Interviewer: The target is a DEAD/DEAH box helicase family protein from Francisella tularensis.

Its sequence is: KTVLSAFDIASIIPKRCLFVVHRTNIAIKAQETFDKVISDKTLGLYTGGNITSAEYLFATVQTLKNSKVLANFKSIDFEYIIIDEVHHAEAESYKKVLAHFTPKFLLGMTA

The starting minibinder is: DLKELFSFMRKTRDKDKILKALKKYGLKIIEEEDDHLVAHFKSDNDDTYEIELYFPPGILIMILTNLN

Predicted complex (target, then binder):
Amino acid sequence: KTVLSAFDIASIIPKRCLFVVHRTNIAIKAQETFDKVISDKTLGLYTGGNITSAEYLFATVQTLKNSKVLANFKSIDFEYIIIDEVHHAEAESYKKVLAHFTPKFLLGMTA
Amino acid sequence: DLKELFSFMRKTRDKDKILKALKKYGLKIIEEEDDHLVAHFKSDNDDTYEIELYFPPGILIMILTNLN
């Protein structure tokens, strides 16, 4: 899943991308995968224990769902949003995050 | 290849053009509706995926489901 998404972005390089997951280890692995295929963008984690500012941001829904955190982002800050396990039990948290943003492209992945 | 298809879909975001591309790349069309498309394809490791596409104004929403 993550490899397909990273490869897809390498074909078209959006200005900014947000990858939203429910676990920090998934965000770290996604960042590692993107780092192998994207070399001209800054990559960063946005999790409870790691807060960075970057062009490509790998975040947990638990961190992003906080209204004060969401207020730091404009609705158009990310052209691409990728949601892993989009039908997971955290559905309401994902809805809150997605209601804030208006990307050009939204990719959801599930099993 | 599927990378070219996905790149085209993101750049185009036009339902009719995307439908033609899905057929050109050999995906099995499951549903054709006014506001969405559903198709199936096989990945490199022979997993079957369902792809759902929705076209709100100015946005392409793509949902990929592993059916295996």

Designer: Every complex here is modeled, and every binding outcome is predicted rather than measured.

Interviewer: The first step is R10Y/L60I on the binder. What happens?

Designer: Predicted affinity is about the same, so the starting design remains the incumbent. In the binder's first helix, Arg10 forms a salt bridge and hydrogen bond with target Asp8. Tyr10 trades these for packing against target Ile12 and a hydrogen bond to target Glu79. In the binder's fourth strand, Ile60 keeps leucine's backbone pairing with target Lys104 and Leu106 and its contact with target Phe105.

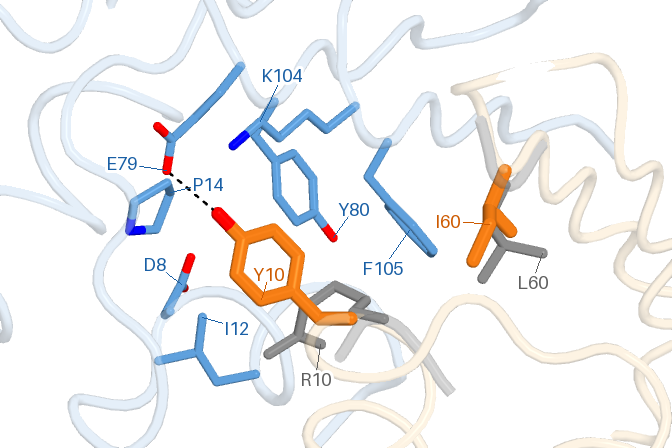
R10Y/L60I, with old side chains in gray, new ones in orange and target residues, including Asp8, Ile12, Glu79 and Phe105, in blue. Each close-up shows one of several predicted models, with close polar atoms joined by dashes; the text goes by what most predictions agree on, which may be fewer bonds.

Interviewer: What about F6L, also in the first helix?

Designer: It underperforms in silico. Binder Phe6 rests against target Leu4, whereas leucine meets target Ile9, and binder Arg10 stops packing against target Asp8. The larger aromatic ring may fill this hydrophobic space better.

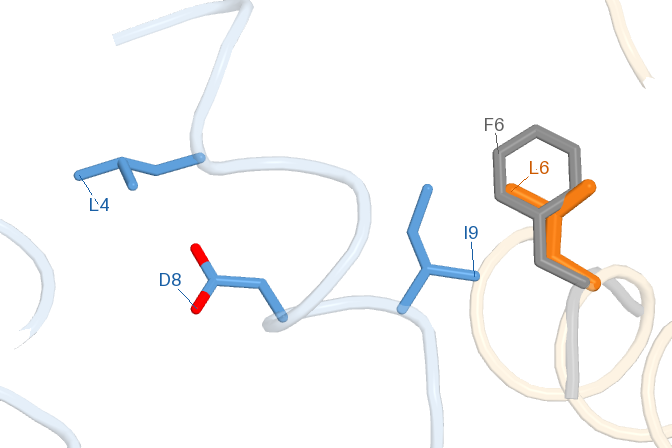
F6L beside target Leu4, Asp8 and Ile9.

Interviewer: How does L60V/I63A fare?

Designer: Predicted affinity decreases sharply, and the binder cannot be placed reliably. Both mutations shrink side chains on the binder's pairing strand: Leu60 lies against target Phe105, while Ile63 grazes target Val86, His87 and Gly108. Lost hydrophobic bulk is a plausible cause, but neither mutation can be singled out.

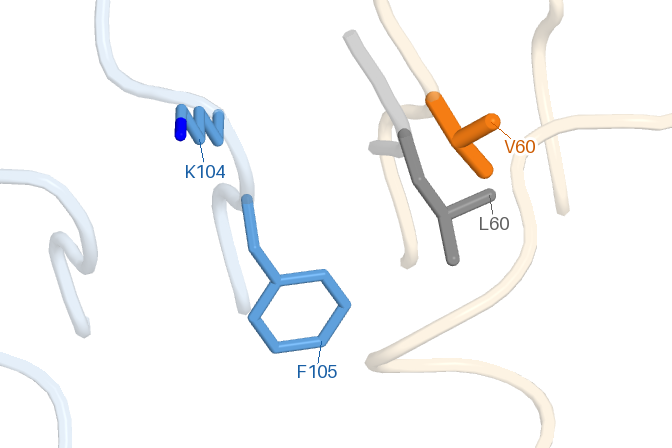
L60V laid onto the earlier design's pose, with target Lys104 and Phe105.

Interviewer: And L64Y, farther along that strand?

Designer: The predicted effect is strongly negative. Binder Leu64 contacts target Leu107, and its backbone pairs with target Gly108 and Thr110. There is no dependable complex with tyrosine, so I can only infer that its bulky ring fits poorly where the strands must lie close together.

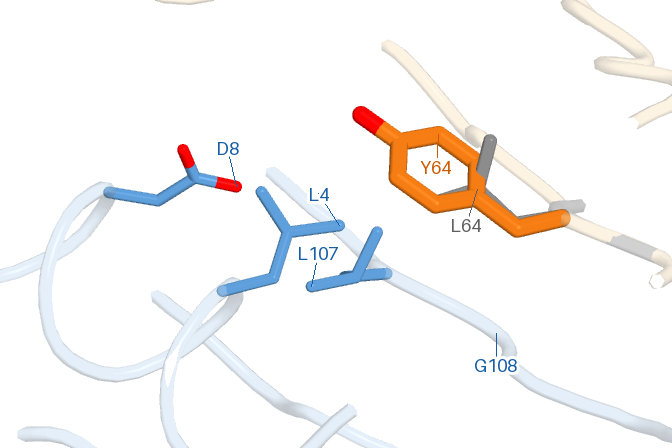
L64Y among target Leu4, Asp8, Leu107 and Gly108.

Interviewer: What does L60I/I61V do?

Designer: Predicted affinity is lower. Binder Ile60 retains the strand pairing, and Val61 touches target Leu106 as isoleucine does. Elsewhere, binder Arg13 gains a hydrogen bond to the backbone of target Lys104, but binder Lys3 leaves target Phe7 and the salt bridge to target Asp8 disappears. The strand mutations may shift how the helix sits.

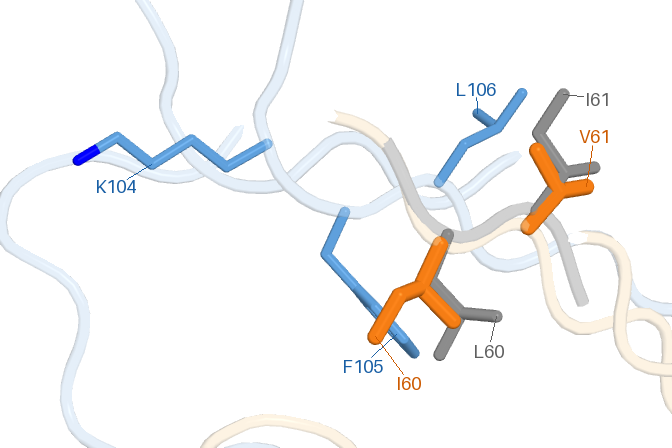
L60I/I61V with target Lys104, Phe105 and Leu106.

Interviewer: Back in the helix, what comes of K11F?

Designer: Predicted affinity decreases. Binder Lys11 leans on target Ile12, presumably through the hydrocarbon part of its flexible side chain. Phenylalanine finds no lasting contact with the target, so its extra hydrophobic surface seems to go unused.

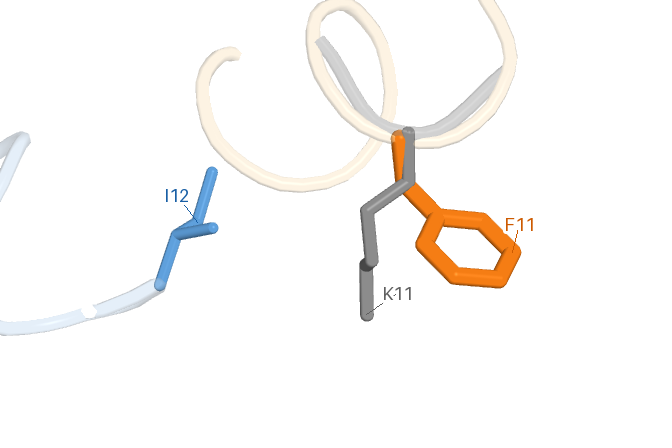
K11F and target Ile12.

Interviewer: What about R13P, in a binder loop?

Designer: The predicted effect is roughly neutral, and the incumbent stays. Binder Arg13 only brushes target Lys104, and proline has no consistent target contact. Binder Lys3 also loses target Phe7, while binder Arg10 loses its packing and salt bridge with target Asp8. That suggests these contacts contribute little overall.

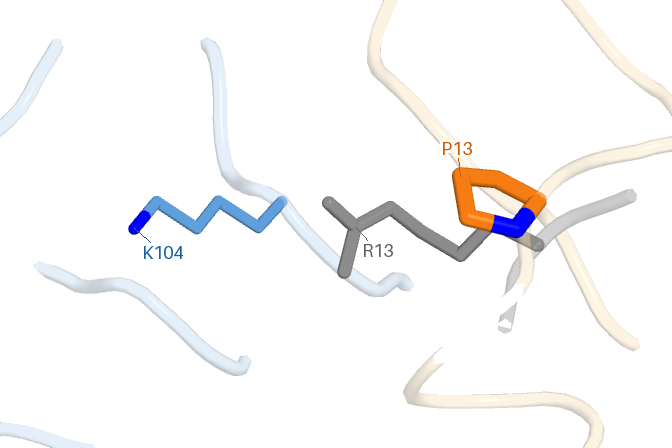
R13P and target Lys104.

Interviewer: How does L60I do by itself?

Designer: It underperforms the incumbent in silico. The backbone bonds to target Lys104 and Leu106 and the packing against target Phe105 all persist, so the contacts don't explain why. Since R10Y/L60I comes out level, tyrosine at binder position 10 may offset a cost of the isoleucine.

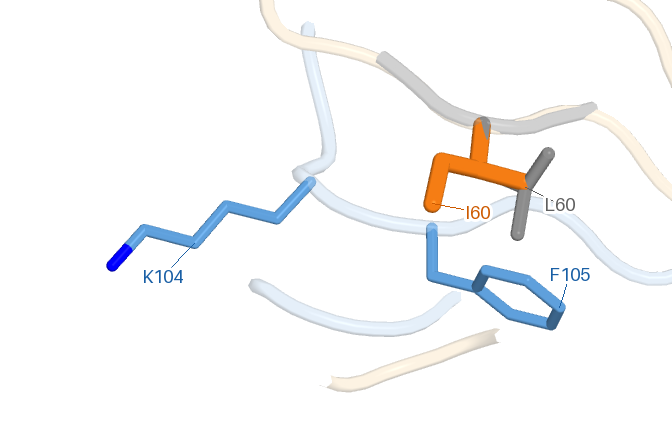
L60I beside target Lys104 and Phe105.

Interviewer: And the step K11E/L60Y?

Designer: The predicted effect is negative. Binder Glu11 makes only glancing contact with target Ile12. Binder Tyr60 still meets target Phe105 and pairs with target Leu106, but loses the backbone bond to target Lys104. Either the looser helix contact or the reduced strand pairing could be responsible.

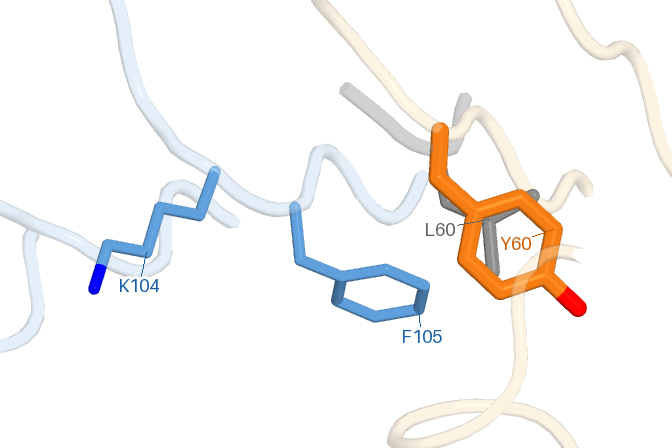
L60Y beside target Lys104 and Phe105.

Interviewer: What happens with R10A?

Designer: Predicted affinity increases, and this becomes the incumbent. Binder Arg10 engages target Asp8, Tyr80 and Phe105, whereas alanine at this step keeps just the packing against Phe105. Lost contacts alone don't explain a gain. One possibility is that confining a long, charged side chain beside those aromatic rings, partly away from water, costs more than its salt bridge returns.

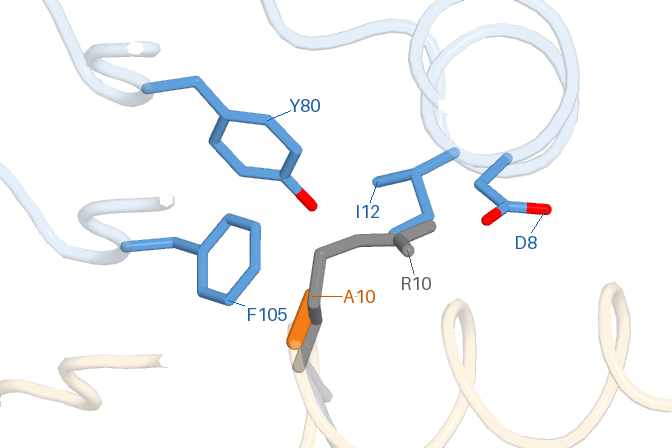
R10A among target Asp8, Ile12, Tyr80 and Phe105.

Interviewer: From that incumbent, what does A10V/L64Y give?

Designer: Predicted affinity is much lower, with no trustworthy binding arrangement. The mutations replace binder Ala10, next to target Phe105, and binder Leu64, next to target Leu107. L64Y alone is similarly damaging in the starting design, so it could account for this, leaving valine's effect unknown.

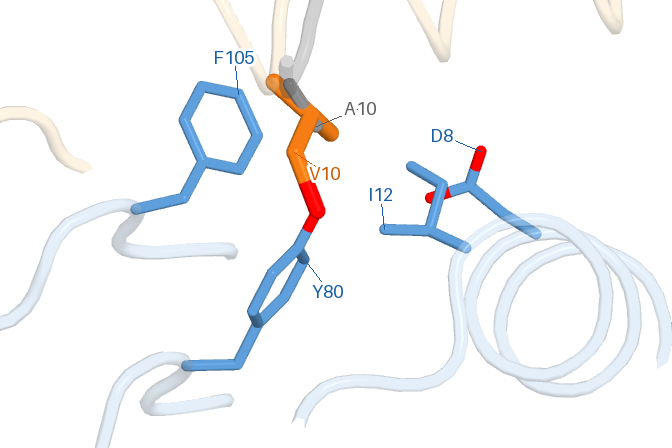
A10V among target Asp8, Ile12, Tyr80 and Phe105.

Interviewer: What about K3R?

Designer: Predicted affinity hardly moves, so the mutation is not kept. In the incumbent, binder Lys3 touches target Phe7 and Asp8, while arginine keeps only Phe7. Binder Phe6 gains contact with target Leu4, and binder Arg13 approaches the similarly charged target Lys104. These small shifts may cancel.

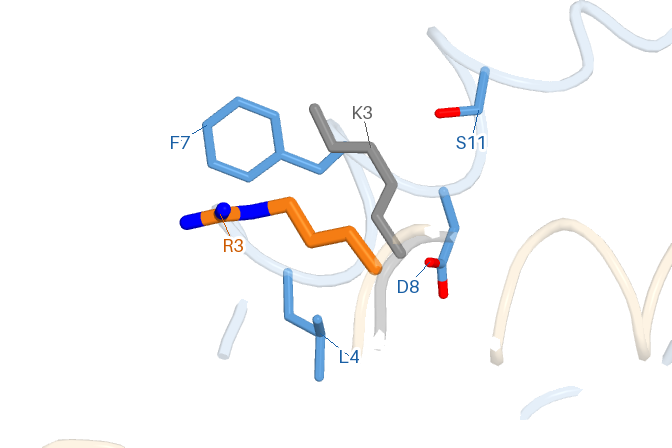
K3R with target Leu4, Phe7, Asp8 and Ser11.

Interviewer: How does K11I compare?

Designer: It performs about equally in silico, and binder Lys11 stays. Isoleucine preserves the contact with target Ile12 that phenylalanine loses, although binder Ser7 stops touching that residue and binder Arg13 again nears target Lys104. Reaching target Ile12 may matter more at this position than carrying a positive charge.

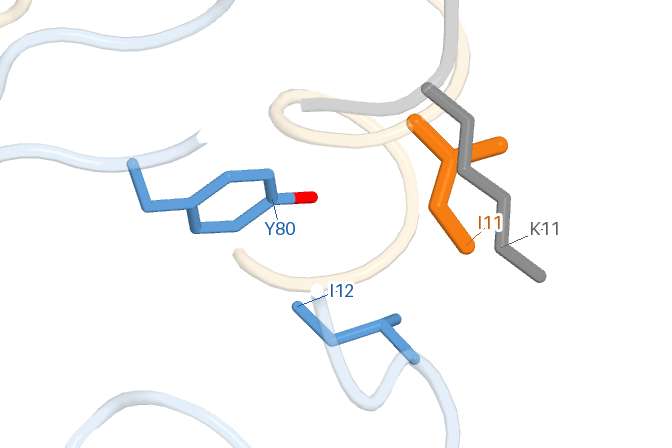
K11I with target Ile12 and Tyr80.

Interviewer: What is the result of K3M/L64F?

Designer: Predicted affinity decreases steeply, and the binder's placement is too uncertain to read new contacts. Methionine removes a charge beside target Phe7 and Asp8, and phenylalanine replaces the leucine against target Leu107. Every variant so far with an aromatic ring at binder position 64 fares this way, which points toward crowding, though L64F is not isolated.

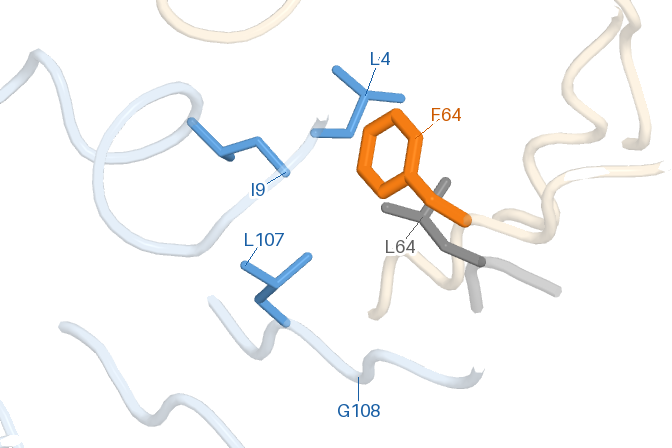
L64F among target Leu4, Ile9, Leu107 and Gly108.

Interviewer: And I59R/I63W?

Designer: It outperforms the incumbent in silico, so both mutations are carried forward alongside R10A. In a binder loop, Ile59 only skims target Pro103 and Lys104, whereas Arg59 lies against target Thr102 and Lys104 and hydrogen bonds to the backbone of target Pro103. On the binder strand, Ile63 contacts target Val86, while Trp63 spreads across target Val86, Leu98, Gly108 and Thr110.

The binder's helix also gains contacts with target Ser5, Ala6 and Asp8, though binder Thr65 loses its packing and Asn66 its backbone bond with target Thr110. Tryptophan's broad ring plausibly covers a hydrophobic patch, and arginine supplies a hydrogen bond donor that isoleucine's side chain lacks. Their contributions cannot be separated.

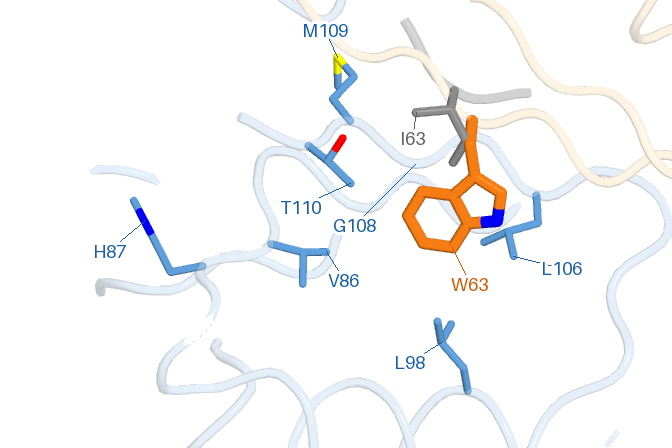
I63W with target residues including Val86, Leu98, Gly108 and Thr110.

Interviewer: What does R13M/I61F do on that background?

Designer: Its predicted effect is negative. Binder Met13 removes the like-charge approach to target Lys104 and touches both that residue and target Phe105. Binder Phe61 keeps the contact with target Leu106. However, binder Arg59 trades its hydrogen bond to target Pro103 for packing, binder Ser7 loses target Ile12, and binder Lys3 moves from target Ser5 to Asp8. Those rearrangements may outweigh any relief of repulsion, and either mutation could cause them.

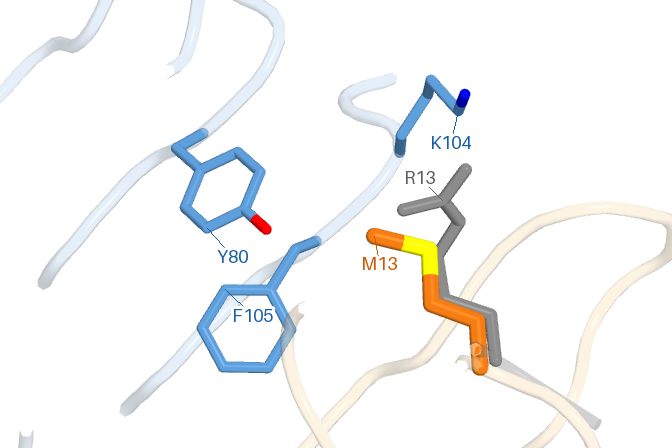
R13M with target Tyr80, Lys104 and Phe105.

Interviewer: How does F6M/L60D fare?

Designer: It underperforms by a wide margin in silico, and no reliable complex emerges. In the incumbent, binder Phe6 rests against target Ala6, and binder Leu60 against target Phe105. Aspartate would put a charge beside that aromatic ring and is generally unfavorable in strands, while methionine removes a ring from the binder's helix. Both could contribute.

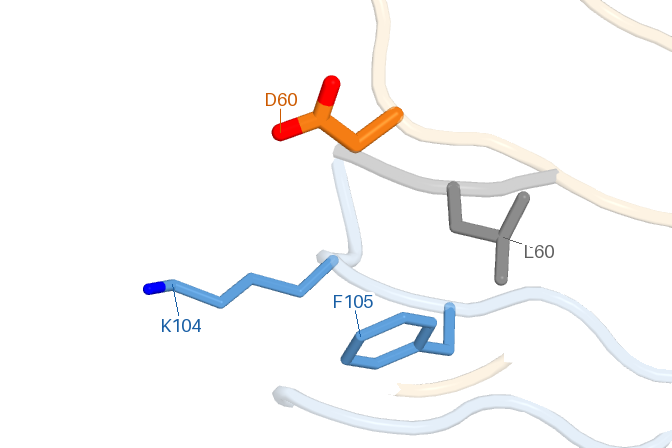
L60D beside target Lys104 and Phe105.

Interviewer: Which design comes out best overall?

Designer: The one carrying R10A/I59R/I63W. Its predicted affinity is far higher than the starting design's, and its interface is modeled with confidence.

Its sequence is: DLKELFSFMAKTRDKDKILKALKKYGLKIIEEEDDHLVAHFKSDNDDTYEIELYFPPGRLIMWLTNLN

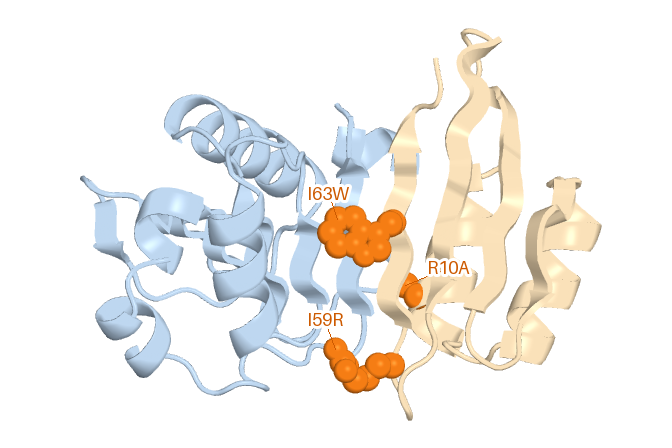
The whole final complex, with the target in pale blue, the binder in pale orange and the side chains of R10A/I59R/I63W as orange spheres.

Interviewer: What does this target want from a binder?

Designer: The predictions favor a strand whose backbone, at binder positions 60, 62 and 64, pairs along target Lys104 to Thr110. Its side chains are hydrophobic. Binder Leu60, Met62 and Leu64 cover target Phe105, Leu107 and Met109, while binder Ile61 meets target Leu106. Leucine is the best residue tried at both 60 and 64, and position 62 is never varied. Binder Trp63, reaching target Val86 and Leu98, and binder Arg59, bonding to the backbone of target Pro103, are favored as a pair.

On the binder's helix, the predictions prefer alanine to arginine at position 10, where it ends up against target Phe7, Tyr80 and Phe105. They also favor phenylalanine over leucine at 6, and a side chain at 11 that reaches target Ile12, such as lysine or isoleucine. They argue against aromatic rings at 64, phenylalanine at 11 and isoleucine at 60. Valine, tyrosine and aspartate at 60 also look best avoided, though each appears only alongside another mutation.